# Fitting an antibody Fv to a Nocardia PE domain-containing protein

The starting design is an antibody Fv with no reliably predicted position on its target, a PE domain-containing protein from Nocardia. All structures and outcomes here are computed, and none is measured in a laboratory.

Target sequence: MPDNRHEPILPIPADLYRQTGRLYDRIIEFRDELNRIRSGHFDLADSPQSLAVDDLGEPIRPIDANSAALDALDKAEDQLGQVERAVDEARRFSGRLKLTDQADQQREGRLARQRRTERTR

Starting design: VH: EVQLLESGGGLVQPGGSLRLSCAASGFTFSAYGMAWVRQAPGKGLEWVSRIYGSGSTIHYADSVKGRFTISRDNSKNTLYLQMNSLRAEDTAVYYCAGDSRLGNSDGERYYNRVLAHWGQGTLVTVSS VL: DIQMTQSPSSLSASVGDRVTITCRASQSIRNNLAWYQQKPGKAPKLLIYKASNLLTGVPSRFSGSGSGTEFSLTISGLQPDDFATYYCQQDYSFPSTFGQGTKVEIK

This is the structural model for those sequences.
């Protein structure tokens, strides 16, 4: 029989659902930030005579370096969109879960024992 | 002024090949992704393919994978679609379309993957 | 792939009418939806991006709403210039699929 003092306290499924909701919102914020950065690179593309490239790497025209940056950022934004879709899929199932009444009672009992143990130290 | 001008459409037999071109002007071509969208007679729009500004990443619709090749020459401001193993169901008007930065007073919220610029299309007919 | 379903496929309306076209995505696309207008023999024209943002120069009688999986385009006070076919498109992930179109005809 497992020792109840060392068994993990189960999370409440609704709390995990809310946590992934906050994660979902953060992913949206990251996509928005990438789009702002891409917008800045589009502004640079409209003024190619304003750009130069340092001499620390292989030669590249400024317009080509800017295009490569835009493409990489566009790909990153699309990949975040795929992550967003996966998190949304997970949330459709996570939002349907709850603890059984028995598991909920066992969880409350473990929390109470944990609080007594911490106080006797 | 942004302009997209398609060419290369025509009549071709099933199993044949055709190459479409789209000449672009009025914007920094290499900065923007480009797409081909087709429309069969009397039917809706079907996205065919997209290529990123540098040409590094390419996407195809399942209906054309392995038969069509999108490419671009940024030194000539030209987009291409090589169409091989053509079928009757490929009969359509083919539009060249471009991602573009959308202009408004709050440019930070623009999402430029929408197709803001379109050519007038070129007809491809696949028939015996 | 994300499938986009428009309804109705066609409708008849009179000048001055209020019409609403709906678009449903097979999975959430947040607000990443665009609306296009196409007249016979012409290329499509972008009207609305990100579900509700009207492109500069598009008449204010056009409006878009929705998020997630359900979206609508509304034309308030239909004009002769508005008789066309309307398409939605998701720009959430590739392939950037279109709805099948809704033809708006004069009654």
């Amino acid at each position: 029989m497992p020792d109840n003092r060392h068994e993990p306290i189960l999370p409440i499924p609704a709390d995990l659902y809310r946590q992934t909701g906050r994660l979902y919102d953060r992913i949206i914020e990251f996509r928005d930030e990438l789009n702002r950065i891409r917008s800045g690179h589009f502004d640079l593309a409209d003024s190619p005579q304003s750009l130069a490239v340092d001499d620390l790497g292989e030669p590249i025209r400024p317009i080509d370096a800017n295009s490569a940056a835009l493409d990489a950022l566009d790909k990153a934004e699309d990949q975040l969109g795929q992550v967003e879709r996966a998190v949304d899929e997970a949330r459709r199932f996570s939002g349907r879960l709850k603890l059984t009444d028995q598991a909920d009672q066992q969880r409350e009992g473990r929390l109470a024992r944990q609080r007594r143990t911490e106080r006797t130290r | 002024e942004v302009q997209l001008l398609e060419s290369g459409g025509g009549l071709v037999q099933p199993g044949g090949s055709l190459r479409l071109s789209c000449a672009a002007s009025g914007f920094t071509f290499s900065a923007y992704g480009m797409a081909w969208v087709r429309q069969a007679p009397g039917k809706g729009l079907e996205w065919v393919s997209r290529i990123y500004g540098s040409g590094s990443t390419i996407h195809y619709a399942d209906s054309v994978k392995g038969r069509f090749t999108i490419s671009r020459d940024n030194s000539k401001n030209t987009l291409y679609l090589q169409m091989n193993s053509l079928r009757a169901e490929d009969t359509a008007v083919y539009y060249c379309a471009g991602d573009s930065r959308l202009g408004n007073s709050d440019g930070e919220r623009y999402y430029n993957r929408v197709l803001a610029h379109w050519g007038q299309g070129t007809l491809v007919t696949v028939s015996s | 792939d994300i499938q986009m379903t428009q309804s109705p496929s066609s409708l008849s309306a009179s000048v001055g009418d209020r019409v609403t076209i709906t678009c449903r995505a097979s999975q959430s696309i947040r607000n990443n939806l665009a609306w296009y207008q196409q007249k016979p023999g012409k290329a499509p024209k972008l009207l609305i991006y990100k579900a509700s943002n009207l492109l500069t120069g598009v008449p204010s009688r056009f409006s878009g709403s929705g998020s997630g999986t359900e979206f609508s385009l509304t034309i308030s006070g239909l004009q002769p210039d508005d008789f066309a076919t309307y398409y939605c498109q998701q720009d959430y992930s590739f392939p950037s699929t279109f709805g099948q179109g809704t033809k708006v005809e004069i009654k």

Numbering runs sequentially along each chain. Binder residues are marked heavy or light, and unmarked residues belong to the target. Each step edits the incumbent, the best design so far.

## Heavy loops and the first light loop

Step 1 makes heavy A31→I + heavy R101→Y, at positions with no assignable contacts yet. The variant's affinity is estimated to be close to the incumbent's, so the starting design stays. The isoleucine rests against F42 and A45, while the tyrosine lies on S39 and F42 and hydrogen-bonds to D43 and the S39 backbone. These contacts bring no evident advantage.

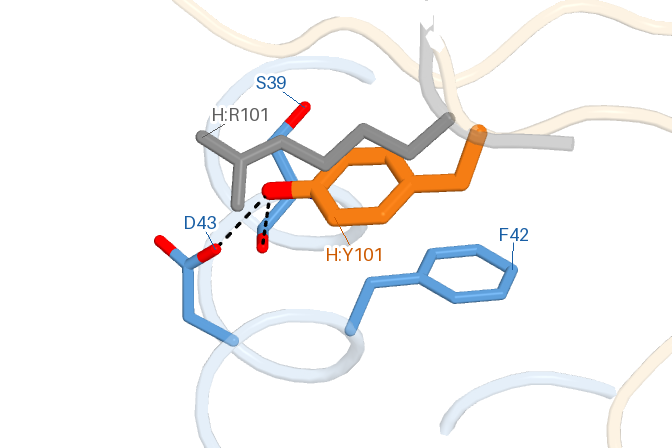
Heavy R101→Y beside S39, F42 and D43, with the old side chain gray, the new one orange and target residues blue. The close-ups each come from a single predicted structure, whose polar contacts are dashed; the discussion ignores those that don't recur across predictions.

Step 2 makes heavy Y52→S + light N32→W, again with no settled contacts beforehand. Under these edits, predicted affinity moves sharply upward, and the variant becomes the incumbent. The serine hydrogen-bonds to D71, and the tryptophan lies against R31 and E77. The smaller side chain may let its loop approach the helix while the indole supplies a broad packing surface, but neither edit is tested alone.

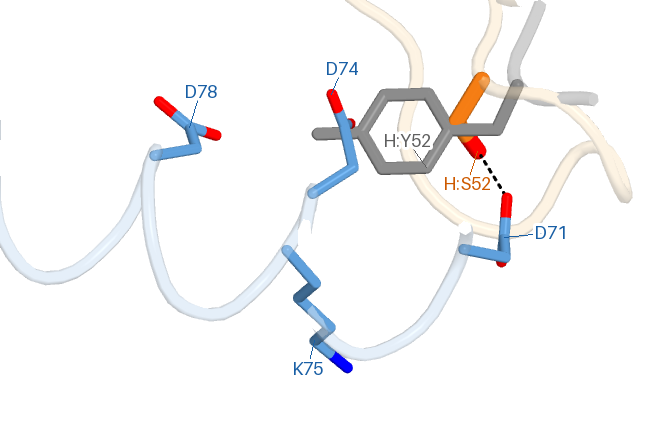
Heavy Y52→S beside D71, D74, K75 and D78.

## Heavy loops along the target helices

Step 3 makes heavy A31→P + heavy S54→L + heavy R109→L + heavy Y111→K. Beforehand, the alanine grazes the target, the serine hydrogen-bonds to D71, the arginine pairs with D43, and the tyrosine contacts R38 and F42. This variant is predicted to bind far better, and all four edits carry forward.

The leucine covers S67, A68 and D71, keeping a backbone hydrogen bond to D71, and the proline meets A45. Heavy L109 and heavy K111 make no lasting contact, while heavy T57 and heavy H59 settle against D78. Closer seating of the second heavy loop may explain the gain.

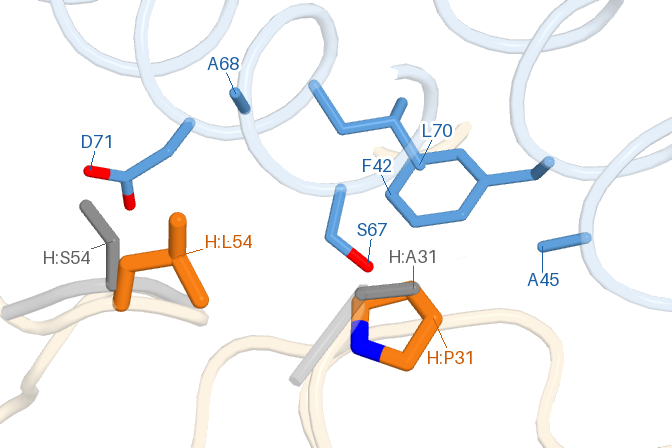
Heavy S54→L + heavy A31→P beside A45, S67, A68 and D71.

Step 4 makes heavy L54→W + heavy S105→D + heavy R113→S. The leucine covers the patch around A68, the serine brushes D43, and the arginine forms salt bridges with D74 and E77. Our model suggests that these edits greatly hinder recognition, so the incumbent stays. No dependable pose remains. Lost salt bridges, a bulky indole and a new acid near D43 are all plausible causes.

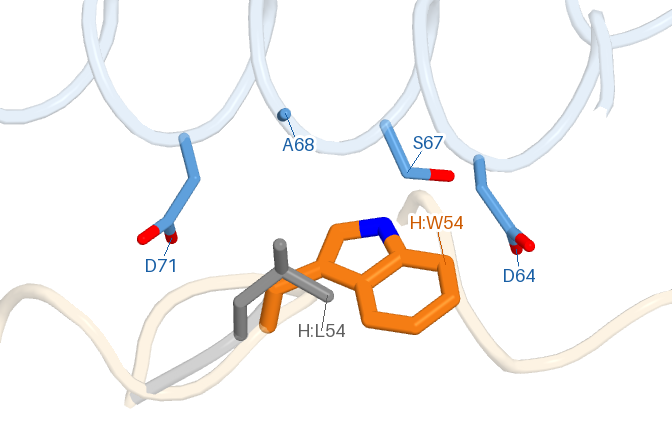
Heavy L54→W, laid onto the incumbent's pose, beside D64, S67, A68 and D71.

Step 5 makes heavy P31→A + heavy Y110→Q. The proline contacts A45, and the tyrosine skims N35 and S39. Affinity is estimated to be near that of the incumbent, which is retained. Both new residues touch the target only lightly, and heavy T28 gains a hydrogen bond to the A45 backbone. Neither old side chain appears essential.

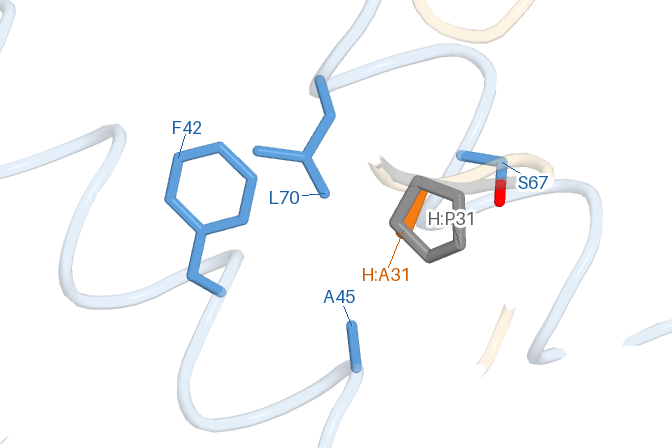
Heavy P31→A beside F42, A45, S67 and L70.

Step 6 makes heavy S52→R + heavy K111→V. The serine contacts D71 and D74, while the lysine has no stable partner. Predicted affinity moves downward, and the edits are dropped. The arginine forms salt bridges with D74 and D78 and the valine meets R38 and F42, but neighbouring binder residues lose hydrogen bonds to S67 and D46 and packing against D78. A long side chain at heavy 52 may unseat the loops despite its complementary charge.

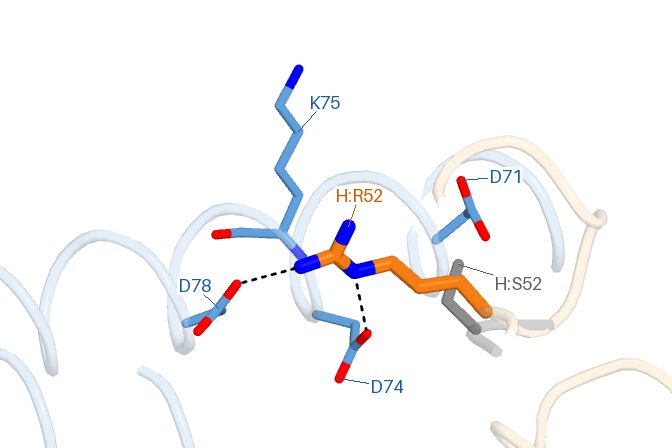
Heavy S52→R beside D71, D74, K75 and D78.

## Light-chain contacts and the heavy loops beside them

Step 7 makes heavy L54→R + heavy R101→K + heavy K111→Y + light W32→N. The leucine sits by A68, the old arginine bonds to S39 and D43, the old lysine is unengaged, and the tryptophan covers R31 and E77. The variant is expected to bind worse and is set aside.

Heavy R54 preserves the leucine's contacts, heavy K101 pairs with D46, and heavy Y111 only brushes the surface. Light N32 holds nothing, and nearby light residues release the target's D32 and R85. A loosened light chain is a likely contributor.

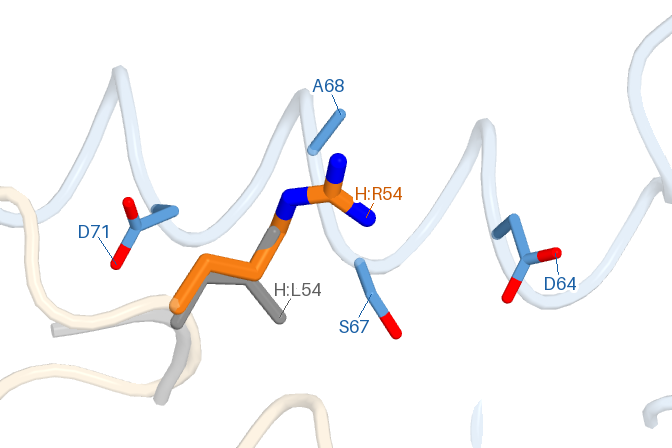
Heavy L54→R beside D64, S67, A68 and D71.

Step 8 makes heavy S56→G + heavy R101→Y + light R30→V + light Y92→L. In that order, the old side chains bond to D71, to S39 and D43, to D32 and E84, and to E84. Our model suggests that the combination hinders recognition, and the incumbent stands. The glycine reaches D71 through its backbone and the other replacements still pack against the target, but both arginines' salt bridges and the tyrosine's bond to E84 disappear. Packing seems a poor substitute for these polar partners.

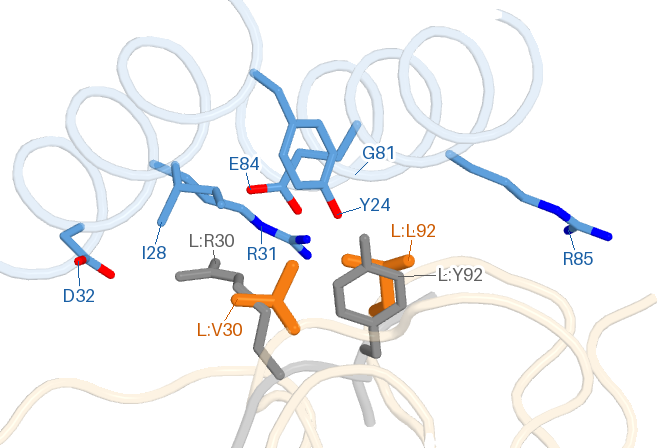
Light Y92→L + light R30→V beside the target's I28, R31, D32, E84 and R85.

Step 9 makes heavy H59→K + light Y92→P. The histidine hydrogen-bonds to D78, and the tyrosine engages R31, E84 and R85. Affinity is estimated to be lower than the incumbent's, so neither edit is kept. The lysine forms a salt bridge with D78, but the proline has no lasting contact, and light Q27 and light S93 lose their bonds to R85. Proline may distort the loop as well as remove the aromatic surface.

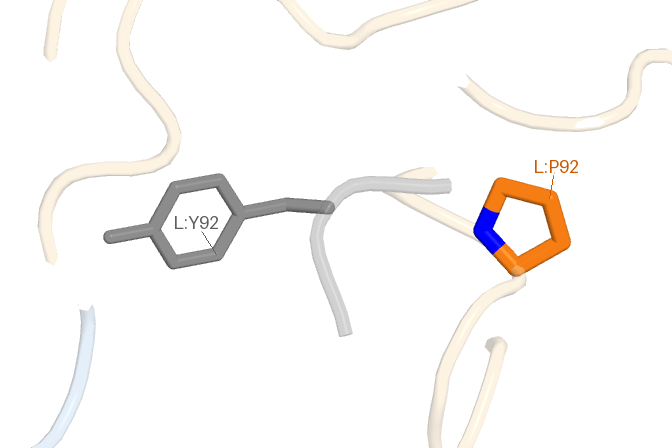
Light Y92→P, with the old binder laid onto the new pose and no target residue near enough to draw.

## Loops around F42 and D71

Step 10 makes heavy Y32→W + heavy S56→G. The tyrosine lies on F42 and hydrogen-bonds to D46, and the serine bonds to D71. Computed affinity hardly moves, leaving the incumbent in place. The tryptophan still meets F42, and the glycine backbone bonds to D71, suggesting that both hydroxyls are dispensable.

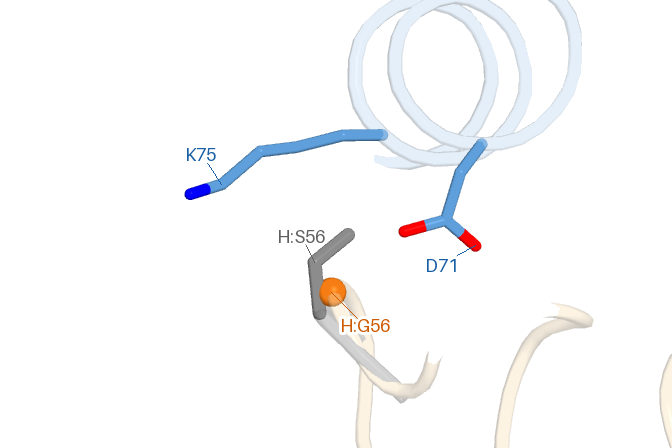
Heavy S56→G beside D71 and K75.

Step 11 makes heavy P31→A + heavy K111→Y + heavy N112→S. The proline touches A45, the lysine is free, and the asparagine grazes N35 and R38. The variant is predicted to bind about the same and is not adopted. The tyrosine bonds to R38 and rests on F42, while the alanine and serine make little or no contact. Light-chain contacts with the target's D32 and R85 lapse, perhaps offsetting the tyrosine.

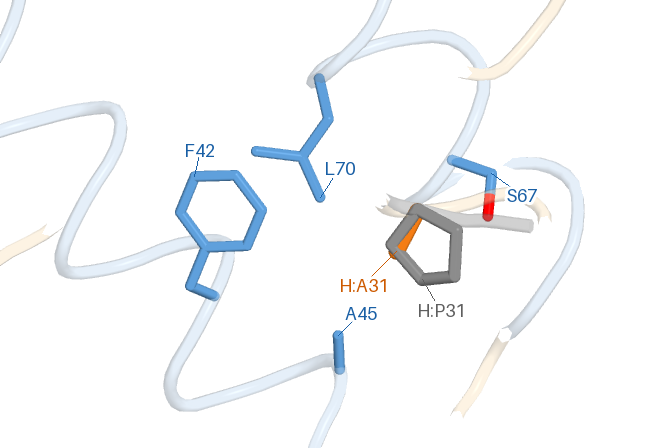
Heavy P31→A with F42, A45, S67 and L70.

Step 12 makes heavy Y32→L + heavy G53→E + light Q27→K + light R30→G. The tyrosine contacts F42 and D46, the glycine backbone bonds to D71, the glutamine bonds to R85, and the arginine pairs with D32 and E84. Our model suggests that these edits severely hinder recognition, and they are discarded.

The glutamate pairs with R38 but sits close to the acids D71 and D74. The other three replacements lose hold of the target. Charge repulsion and lost contacts on both chains probably act together.

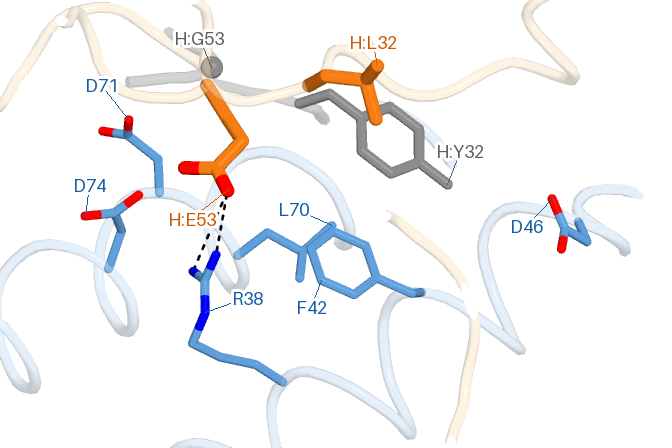
Heavy G53→E + heavy Y32→L beside R38, F42, D46, D71 and D74.

Step 13 makes heavy P31→N + heavy G53→N + heavy L109→S. The proline rests on A45, the glycine bonds to D71, and the leucine has no regular partner. Affinity is estimated to be higher, and this variant becomes the incumbent.

Heavy N31 hydrogen-bonds to S67, heavy N53 bonds to the backbone of S67 and D71, and both lie against L70. Heavy S109 remains unengaged. Neutral amides plausibly suit this patch by offering hydrogen bonds without negative charge, though their individual shares are unknown.

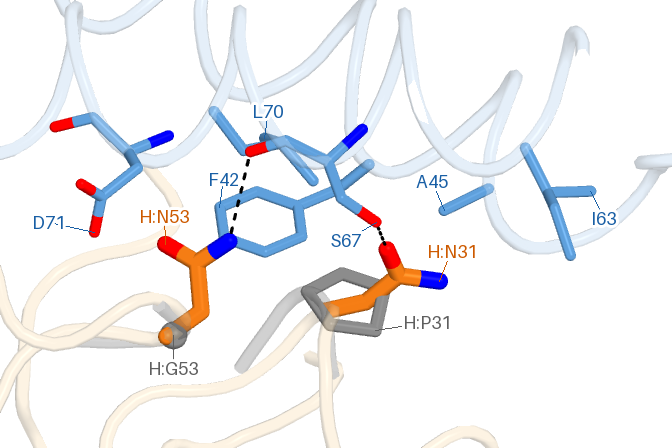
Heavy P31→N + heavy G53→N beside A45, S67, L70 and D71.

Step 14 makes heavy N31→H + heavy S56→D + heavy E108→L + heavy Y110→S. The asparagine contacts S67 and L70, the serine bonds to D71 and K75, and the glutamate and tyrosine skim R36 and N35, respectively. Predicted affinity moves steeply downward, so the incumbent stays. The variant cannot be placed reliably, leaving no contacts to explain the result. Repulsion between heavy D56 and the target's D71 is one possibility.

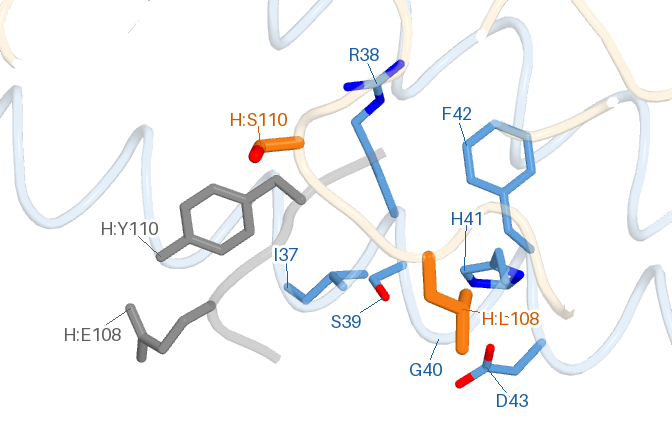
Heavy Y110→S + heavy E108→L, laid onto the incumbent's pose, beside target residues I37 to D43.

Step 15 makes heavy S52→A + light F94→D. The serine bonds to D71 and touches D74, and the phenylalanine lies against D78. The variant is expected to bind about equally well, and the incumbent is kept. The alanine still meets D74, while the aspartate sits near the like-charged D78. New hydrogen bonds from heavy G55 and heavy S56 to D71 may compensate, and small size seems to matter more than a hydroxyl at heavy 52.

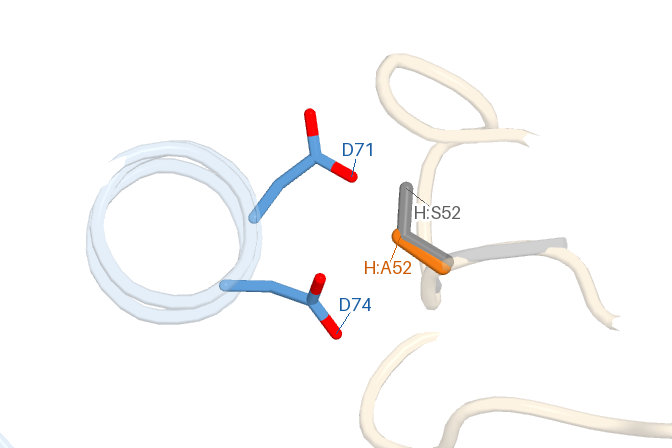
Heavy S52→A beside D71 and D74.

## The whole interface

The best design comes from step 13. It has a confidently modelled interface and is predicted to bind far better than the start, from which it differs by heavy A31→N + heavy Y52→S + heavy G53→N + heavy S54→L + heavy R109→S + heavy Y111→K + light N32→W.

Final design: VH: EVQLLESGGGLVQPGGSLRLSCAASGFTFSNYGMAWVRQAPGKGLEWVSRISNLGSTIHYADSVKGRFTISRDNSKNTLYLQMNSLRAEDTAVYYCAGDSRLGNSDGESYKNRVLAHWGQGTLVTVSS VL: DIQMTQSPSSLSASVGDRVTITCRASQSIRNWLAWYQQKPGKAPKLLIYKASNLLTGVPSRFSGSGSGTEFSLTISGLQPDDFATYYCQQDYSFPSTFGQGTKVEIK

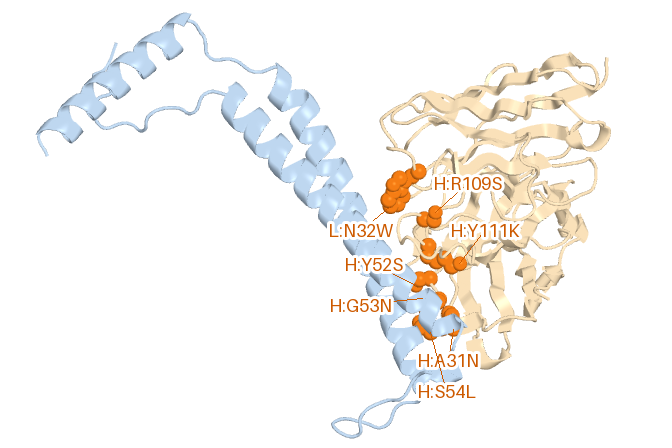
The final complex, with the target pale blue, the binder pale orange and side chains that differ from the start as orange spheres.

The predictions favor a second heavy loop seated closely against the acidic helix face of D71, D74 and D78. That means a small residue at heavy 52, leucine at heavy 54, and neutral hydrogen-bonding side chains at heavy 53 and nearby heavy 31. Around this core, the favored design keeps an aromatic at heavy 32 against F42, and arginines at heavy 50, 101 and 113 paired with target acids.

On the light chain, they favor arginine at 30 for the target's D32 and E84, tryptophan at 32 against R31 and E77, and tyrosine at 92 for E84. Heavy 109 and 111 appear to need no target contact.

Because every step combines edits, these preferences remain inferences. They argue against bulk at heavy 52, acids at heavy 53 or 56, proline at light 92, and trading established salt bridges for packing alone.